Q: The target is a plasmid stabilization protein from Methanobacteriaceae, and the binder is an antibody Fv.

Target sequence: MNYKLFEHDKAKKFFKKHEKNKKLLLRINKEYKNILKNPFNSAYKELNSVKCPKCHRARVGNYRIIFYISERKGFIEIIDIIPRKDDYKLF

Starting design: VH: QVQLQQSGPRLVRPSQTLSLTCAISGDSDSSRARFLNWIRQSPSRGLEWLGYTYLYGGQYNDYAVSVKSRITVNPDTSRNQFTLQLNSVTPEDTALYYCARSENFDIFIYWGQGTLVTVSS VL: QSALTQPASVSGSPGQSITISCTGTSSFRITNGGVSWYQQHPDKAPKVLLYYANEHYSGVSSRFSGSKSGNTASLTISGLQAEDQADYHCSSDDFWSIEVFGGGTKLTVL

In silico complex, binder last:
């Protein structure tokens, strides 16, 4: 299934904040591609959040990419990129 | 080319079941997934998505939380139709009801003409 | 009642640009992928204009454009014409995979 990718403002703010860390941003962009290729990979755990029941997480180093899958509308939206230590702070 | 034509009663008494039918004409495409929706509109609530049925290897349904306990949407593929049943109606269910179809689980592309249903005694 | 708030009415003169906002309540977060816009003339069914926040449905004029910033989506109509007088509805997918519509905005062309 071909999903269209969107970035929420929080994810865009992360890229702006870390714009000088090219290696980190390249790793995150690579993981975006992996998410699009197989968004239901078993490595992407569901958050089981009451605030986002359709959200999943992908690890990139010391960070996690939080993304939402709308199967109904055929899109994936990158919601946030957060440090791993902030696991339960979703929005 | 694709046209949706609605039918059903315009007046329903409180506590009864509202039943509407949507007939699809103008295109034959049994190989595509069809998302067959019901949406209603009232001055107080505006547009309100109620739910859908679609056929892809089986029948699938999803309903708005506000009506989930009272709603059923069913296809009738032999007549190229689908139906809405809304149980235990109250005057708050008075609205202009639309059927709508999307082909790839995307957007509401084709709409019926609308049926104004009044719920009163 | 609706988790998406639109102004009740907006107005503009022919040739001007106007913008209609659609803002999620504090408990509703709008996604870029979830946003669609519909135009509805009196006594007619809604007609899709934009989806995925800013993608045009086939045949829709480039005078219609969309954007999203923070928790607000916007529809901008440039070169306003008399035929643009209509009700405008936004919708968004919530994180529960449910479709939610805004309350609607009546656009008057002066």
């Amino acid at each position: 299934m071909n999903y269209k990718l969107f970035e929420h403002d929080k994810a865009k703010k992360f890229f702006k904040k870390h714009e000088k860390n090219k290696k980190l941003l390249l790793r995150i962009n690579k993981e975006y591609k992996n998410i699009l290729k197989n968004p239901f990979n078993s490595a992407y755990k569901e958050l089981n959040s009451v605030k986002c029941p359709k959200c999943h997480r992908a690890r990139v180093g010391n960070y996690r990419i939080i993304f939402y899958i709308s199967e109904r509308k055929g899109f994936i939206e990158i919601i946030d990129i957060i440090p791993r230590k902030d696991d339960y702070k979703l929005f | 080319q694709v046209q949706l034509q609605q039918s059903g009663p315009r007046l329903v008494r409180p506590s009864q079941t509202l039943s509407l039918t949507c007939a699809i004409s103008g295109d034959s495409d049994s190989s595509r997934a069809r998302f067959l929706n019901w949406i209603r509109q009232s001055p107080s609530r505006g547009l309100e998505w109620l739910g859908y049925t679609y056929l892809y290897g089986g029948q699938y349904n999803d309903y708005a939380v506000s009506v989930k306990s009272r709603i059923t949407v069913n296809p009738d593929t032999s007549r190229n139709q689908f139906t809405l049943q809304l149980n235990s109606v109250t005057p708050e269910d008075t609205a202009l009801y639309y059927c709508a179809r999307s082909e790839n689980f995307d957007i509401f592309i084709y709409w019926g003409q609308g049926t104004l249903v009044t719920v009163s005694s | 009642q609706s988790a998406l708030t639109q102004p009740a009415s907006v107005s503009g003169s022919p040739g001007q640009s106007i913008t209609i906002s659609c803002t999620g309540t504090s408990s509703f977060r709008i996604t870029n992928g979830g946003v669609s816009w519909y135009q509805q003339h009196p006594d007619k069914a809604p007609k899709v204009l934009l989806y995925y926040a800013n993608e045009h449905y086939s045949g829709v004029s480039s005078r219609f454009s969309g954007s999203k910033s923070g928790n607000t989506a916007s529809l901008t109509i440039s070169g306003l014409q008399a035929e643009d007088q209509a009700d405008y509805h936004c919708s968004s997918d919530d994180f529960w995979s449910i479709e939610v519509f805004g309350g609607g905005t009546k656009l008057t062309v002066l």

Where is the site?

A: It covers strand residues including Lys4, Phe6, Tyr68, Phe75, Glu77 and Ile79, the helical Arg72 and Lys73, and loops near the N terminus and Cys52. All structures and binding outcomes here are computed, not measured. Numbering is sequential along each chain. Binder residues are marked heavy or light, and unmarked ones belong to the target.

Q: Light Ile30 only grazes His8. What does I30Q do?

A: Predicted binding is much weaker, and the mutant cannot be placed reliably. So faint an original contact does not explain the loss.

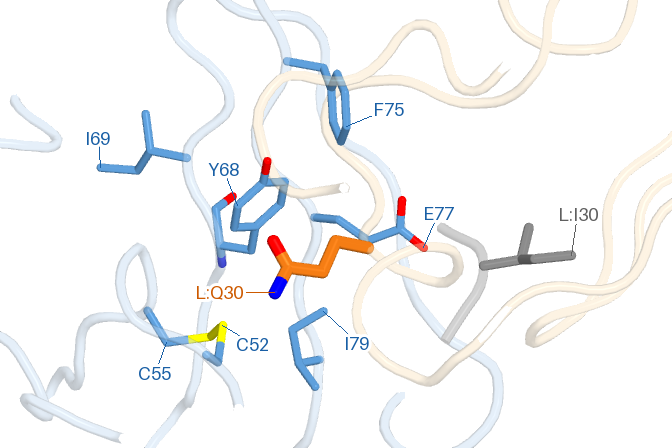
Light I30Q is overlaid on the earlier pose, with the old side chain gray, the new one orange and target residues, including Tyr68, Phe75 and Glu77, blue. The close-ups each come from a single predicted structure, whose polar contacts are dashed; some don't hold up in repeat predictions, and the text doesn't count them.

Q: What about light R29V, G33I, G34A and S97D? The arginine rests on Phe91, the glycine backbones hydrogen-bond to Glu77 and Lys73 respectively, and the serine contacts Lys54 and Arg72.

A: Predicted affinity falls sharply, with no dependable pose. Side chains may crowd the glycines' close backbone approach, though no edit can be singled out.

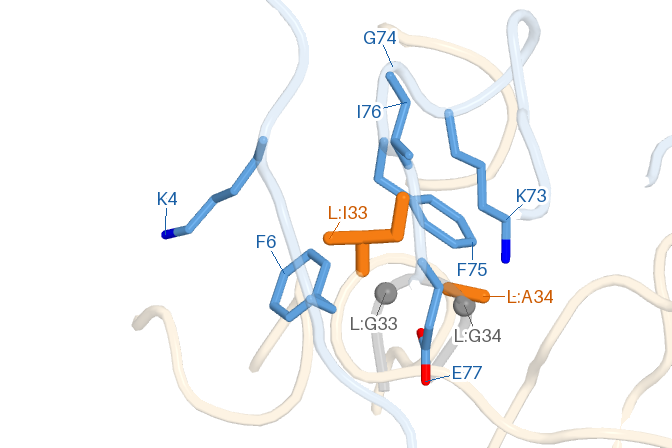
Light G33I and G34A are overlaid on the earlier pose near target Lys73, Phe75 and Glu77.

Q: Heavy Asn104, in CDR-H3, has no lasting target contact. How does N104R fare?

A: It is predicted to strengthen binding and enters the working design. The arginine makes no steady contact either, but heavy Asp106 gains a backbone hydrogen bond with Arg72 and light Tyr52 settles against Lys73, suggesting an indirect effect.

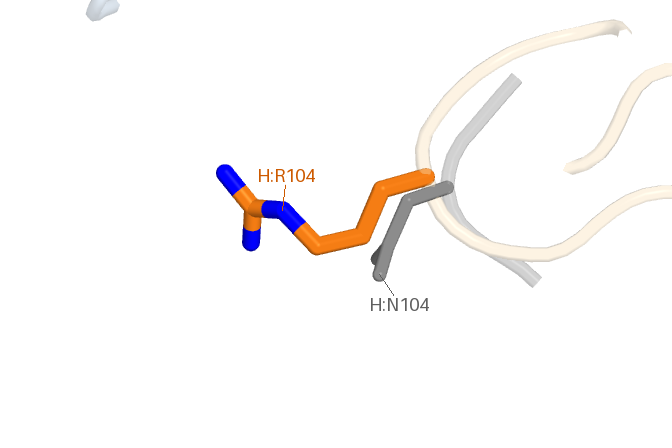
Heavy N104R is shown with no target residue close enough to draw.

Q: Heavy Phe35 lies against Arg72, light Ile30 brushes His8, and light Asp93 and Glu99 form salt bridges with Arg72 and Lys73, the aspartate also bonding to Tyr68. What follows from heavy F35E with light I30F, D93L and E99S?

A: Predicted binding is far weaker, and no reliable pose emerges. Removing two acids that face positive charges is a plausible cause, but the other edits may contribute.

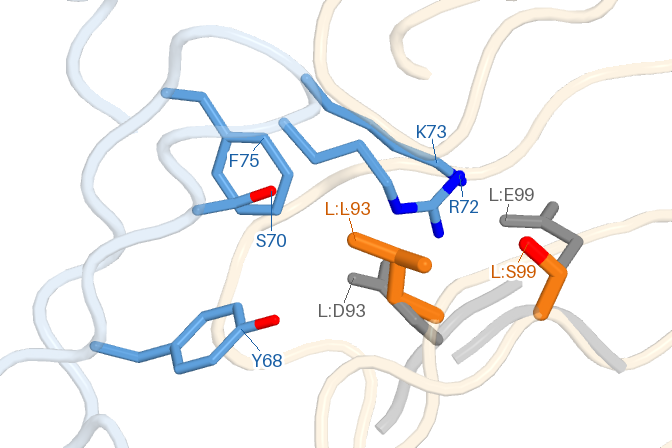
Light D93L and E99S are overlaid on the earlier pose near target Tyr68, Arg72 and Lys73.

Q: And heavy F35G, F105M and F108D with light W96S? Heavy Phe35 touches Arg72, heavy Phe105 touches Lys73 and Gly74, heavy Phe108 has no steady partner, and light Trp96 leans on Pro53.

A: Predicted affinity rises, and all four join the working design. Heavy Met105 now meets Asn2, light Ser96 grazes Tyr68, and the other two make no lasting contact. Light Asp93 gains packing against Tyr68, while the contacts that arrived with heavy N104R disappear. These exchanges do not clearly explain the gain.

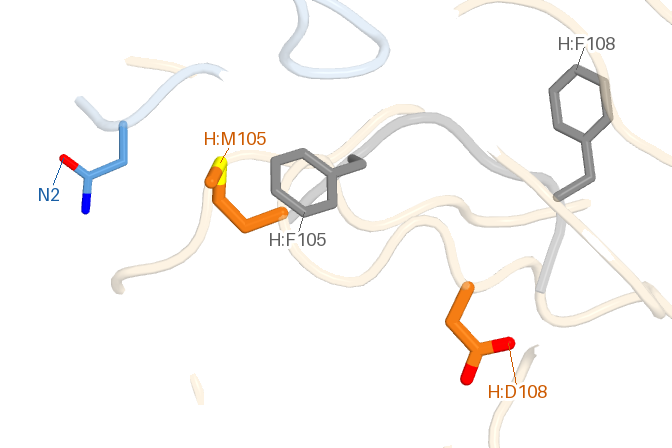
Heavy F105M and F108D appear with target Asn2, the old binder overlaid on the new pose.

Q: What of light I30V, G33D, Y52V and D94L? The isoleucine and aspartate barely reach His8 and Lys51, and the glycine bonds to Glu77. The tyrosine covers Lys4, Phe6 and Phe75 and bonds to the backbone of Lys73 and Gly74.

A: The set is predicted to weaken binding greatly, leaving the pose uncertain. Valine lacks the tyrosine's ring and hydroxyl, and an aspartate could repel Glu77; either may matter.

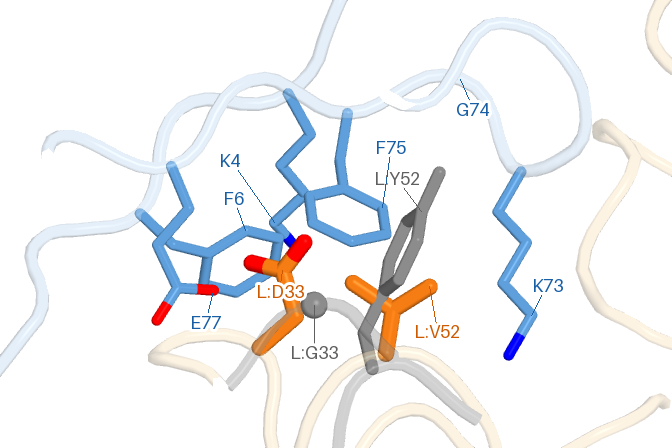
Light Y52V and G33D are overlaid on the earlier pose near target Phe6, Phe75 and Glu77.

Q: Light Ser96 and Ser97 both skim Tyr68, and the latter also skims Arg72. What happens with S96T and S97P?

A: Predicted affinity falls steeply, without a trustworthy pose. Little direct contact is at stake, so proline may be distorting CDR-L3, although its effect is not isolated.

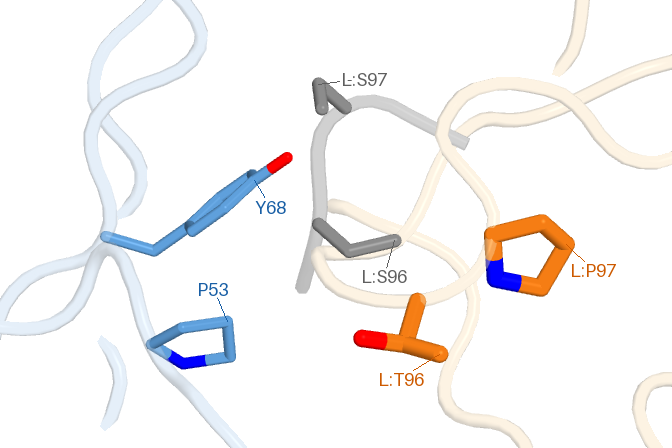
Light S96T and S97P are overlaid on the earlier pose beside target Pro53 and Tyr68.

Q: Light Thr31 sits against Phe75 and Glu77, and the light Gly33 backbone bonds to Glu77. How do T31S and G33Y fare?

A: This mutant's predicted binding is much weaker. The tyrosine contacts Phe6, Phe75 and Glu77, but the serine only brushes the target, and light Asn32 loses its Phe6 packing and hydrogen bonds to Glu7 and Glu77. The ring probably displaces its neighbour.

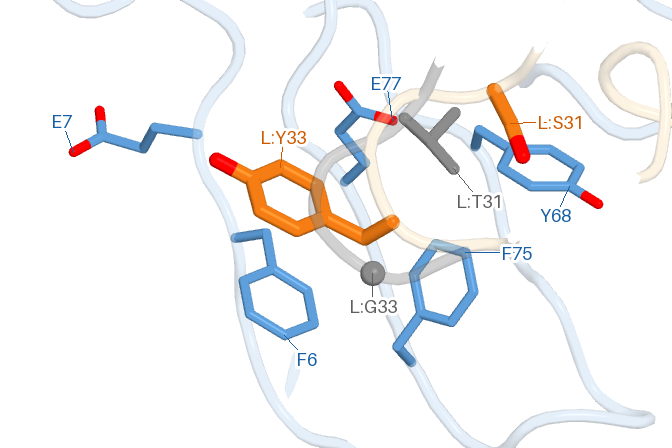
Light G33Y and T31S are shown with target Phe6, Glu7, Tyr68, Phe75 and Glu77.

Q: Light Tyr52 combines ring packing with bonds to the target backbone, while light Glu99 pairs with Arg72 and Lys73. What do Y52L and E99Y do?

A: They are predicted to weaken binding greatly. Leucine still touches Phe6 and Phe75, and the new tyrosine lies against Arg72 and Lys73, but the hydrogen bonds and salt bridges are gone. Packing alone seems a poor substitute.

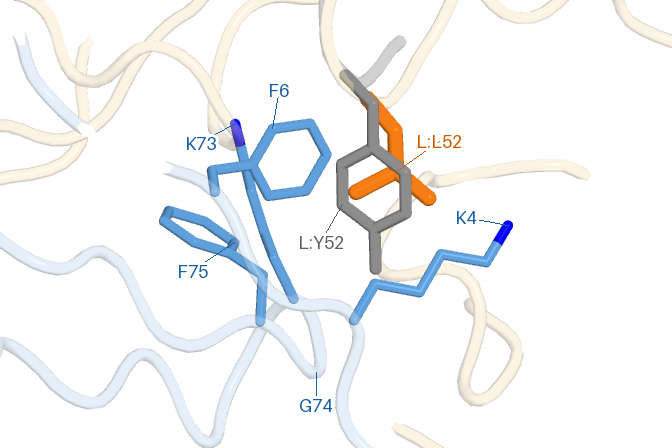
Light Y52L is shown with target Lys4, Phe6, Lys73, Gly74 and Phe75.

Q: Suppose heavy Y54R comes with light N32R, Y52K and F95R. Heavy Tyr54 grazes Met1 and Glu71, light Asn32 bonds to Glu7 and Glu77, light Tyr52 covers Lys4, Phe6 and Phe75, and light Phe95 nestles among Cys52, Tyr68, Ile79 and Phe91. What then?

A: Predicted affinity falls a long way, and the binder has no convincing placement. Added positive charges probably suit neither the hydrophobic patches nor the nearby lysines.

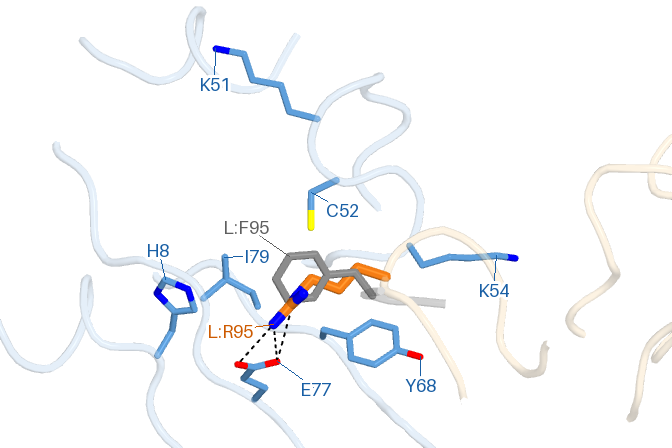
Light F95R is shown with target residues including Cys52, Tyr68 and Ile79.

Q: What about light E99Q alone, at the glutamate bridging Arg72 and Lys73?

A: Predicted binding is far weaker. Glutamine hydrogen-bonds to Arg72, as heavy Asn37 now does, but both salt bridges vanish. Because glutamine has nearly the same shape as glutamate, the charge is likely what matters.

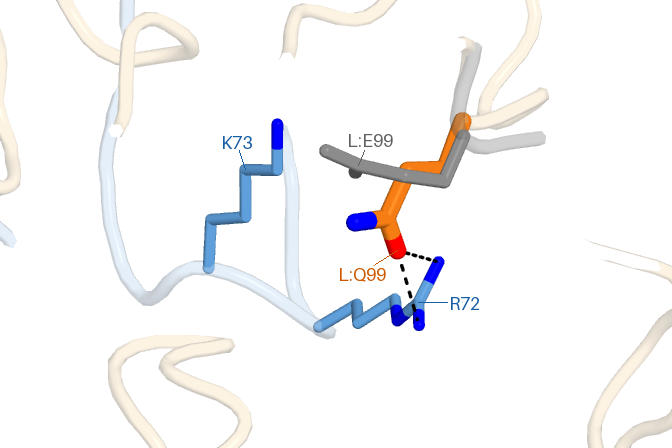
Light E99Q is shown with target Arg72 and Lys73.

Q: Heavy Met105 rests on Asn2. What does M105S change?

A: Predicted affinity is about the same, and the working design keeps methionine. Serine holds no steady contact, suggesting that the Asn2 contact contributes little.

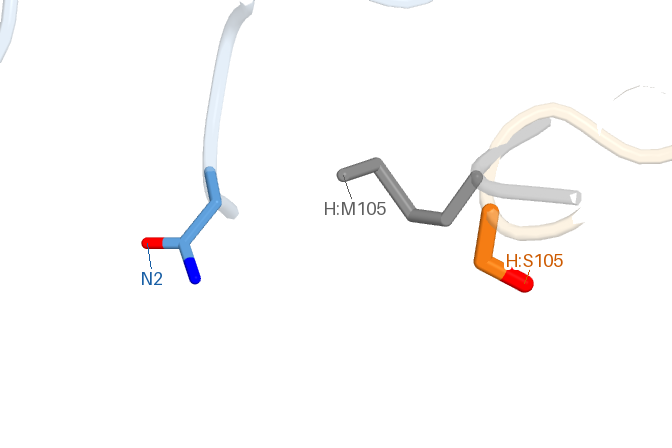
Heavy M105S is shown beside target Asn2.

Q: And light T31Y, where threonine meets Phe75 and Glu77?

A: Predicted affinity falls sharply. Tyrosine reaches Tyr68 and Phe91 and bonds to Glu77, but the pose shifts and light Asn32 loses Phe6 and Glu7. The ring appears too bulky for the original fit, despite new contacts elsewhere.

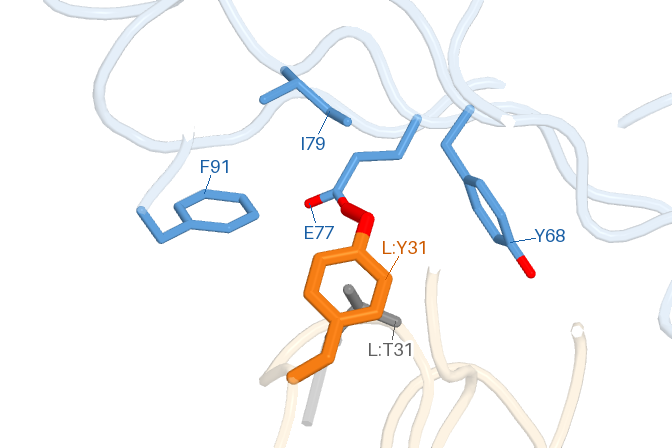
Light T31Y appears with target Tyr68, Glu77, Ile79 and Phe91, the old binder overlaid on the new pose.

Q: Heavy Ala33 has no steady partner, and the light Gly34 backbone bonds to Lys73. What about heavy A33Q with light G34D?

A: The pair is predicted to weaken binding greatly. The glutamine finds no partner, while the aspartate forms a salt bridge with Lys73 and touches Phe75. The binder shifts, and light Arg29, Thr31 and Asn32 lose packing, so the new bridge may come at the cost of CDR-L1's fit.

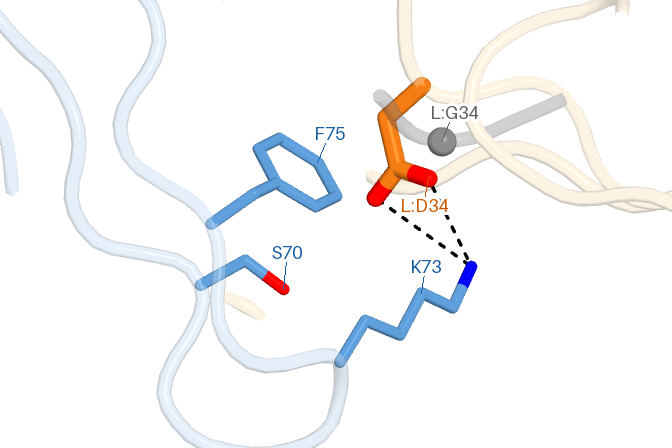
Light G34D is shown with target Ser70, Lys73 and Phe75.

Q: Light Gly33 bonds to Glu77, and light Glu55 forms a salt bridge with Lys4. How do G33F and E55R turn out?

A: Predicted binding is much weaker. Phenylalanine lies on Phe6, Phe75 and Glu77, and light Asn32 loses contacts, as it does with light G33Y. Arginine puts a like charge near Lys4. Both crowding and repulsion could contribute.

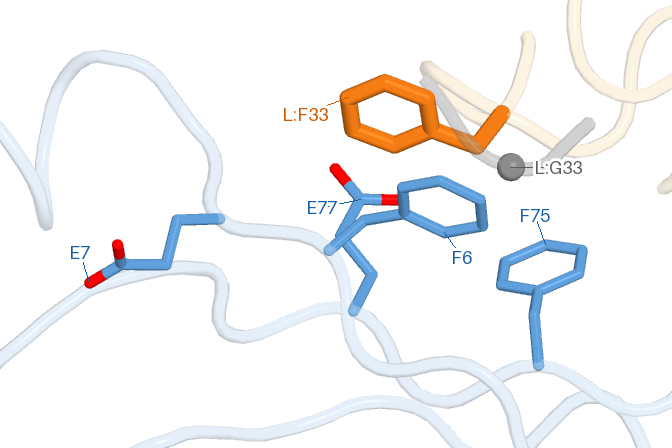
Light G33F is shown with target Phe6, Glu7, Phe75 and Glu77.

Q: Light Phe95 contacts Cys52, Tyr68, Ile79 and Phe91. What does F95W do?

A: Predicted affinity falls. Tryptophan keeps the other partners but loses Phe91, perhaps because the larger ring fits this patch less well.

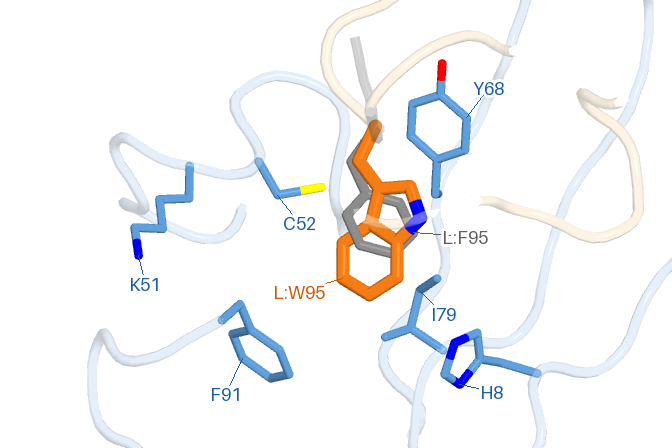
Light F95W is shown with target residues including Cys52, Tyr68, Ile79 and Phe91.

Q: Heavy Gly35 makes no lasting contact, and light Asp93 touches and hydrogen-bonds to Tyr68. What about heavy G35S with light D93E?

A: Predicted binding is stronger, and both enter the working design. The serine merely brushes Arg72. The glutamate keeps Tyr68 and adds a hydrogen bond to Ser70, packing on Phe75 and a salt bridge with Arg72. Heavy Arg104 also engages Asn2 and Glu71, and heavy Met105 reaches Tyr3. The acid's longer reach may explain the gain, though neither edit is tested alone.

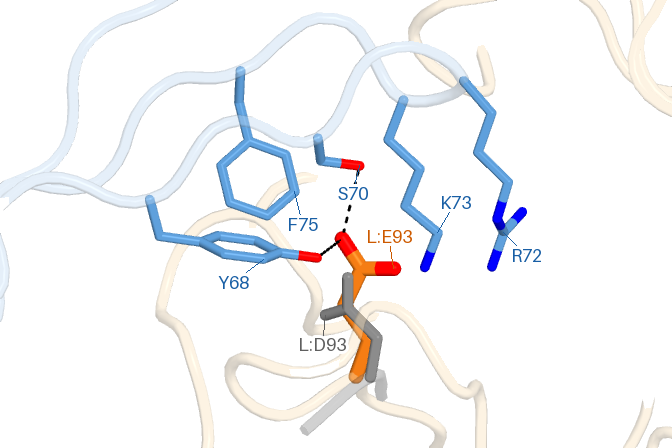
Light D93E is shown with target Tyr68, Ser70, Arg72, Lys73 and Phe75.

Q: Which design is best overall?

A: This working design, which differs from the start by heavy F35S, N104R, F105M and F108D and light D93E and W96S. Its predicted binding is far stronger than the start's, with moderate confidence in the modelled interface.

Final design: VH: QVQLQQSGPRLVRPSQTLSLTCAISGDSDSSRARSLNWIRQSPSRGLEWLGYTYLYGGQYNDYAVSVKSRITVNPDTSRNQFTLQLNSVTPEDTALYYCARSERMDIDIYWGQGTLVTVSS VL: QSALTQPASVSGSPGQSITISCTGTSSFRITNGGVSWYQQHPDKAPKVLLYYANEHYSGVSSRFSGSKSGNTASLTISGLQAEDQADYHCSSEDFSSIEVFGGGTKLTVL

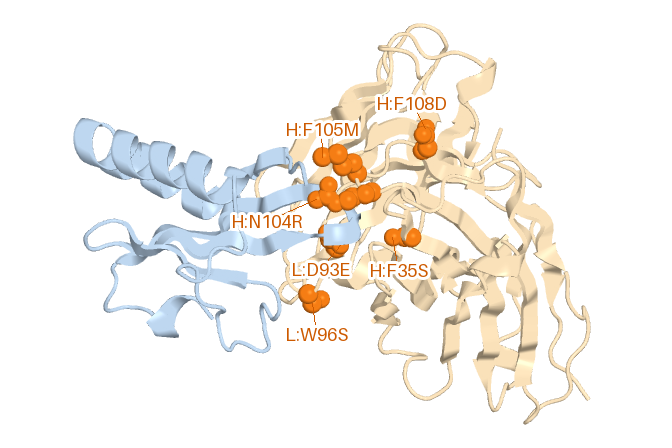
The final complex shows the target in pale blue, the binder in pale orange and side chains that differ from the start as orange spheres.

Q: What does this target want from a binder?

A: The predictions favor an interface carried mainly by the light chain. Acids should face the target's basic residues: most clearly light Glu99 at Arg72 and Lys73, and probably light Glu93 at Arg72 and light Glu55 at Lys4. Light Phe95 suits the patch around Tyr68 and Ile79, while light Tyr52 offers both a ring for Phe6 and Phe75 and hydrogen bonds to the target backbone. A compact run of light Thr31, Asn32, Gly33 and Gly34 holds CDR-L1 against the surface around Glu77. On the heavy chain, arginine is favored at 104, and 105 accepts methionine or serine.

The predictions disfavor bulk in that compact run, neutralizing light Glu99, enlarging light Phe95, glutamine at light 30 and possibly proline at light 97. New contacts are not expected to help when they dislodge light Asn32.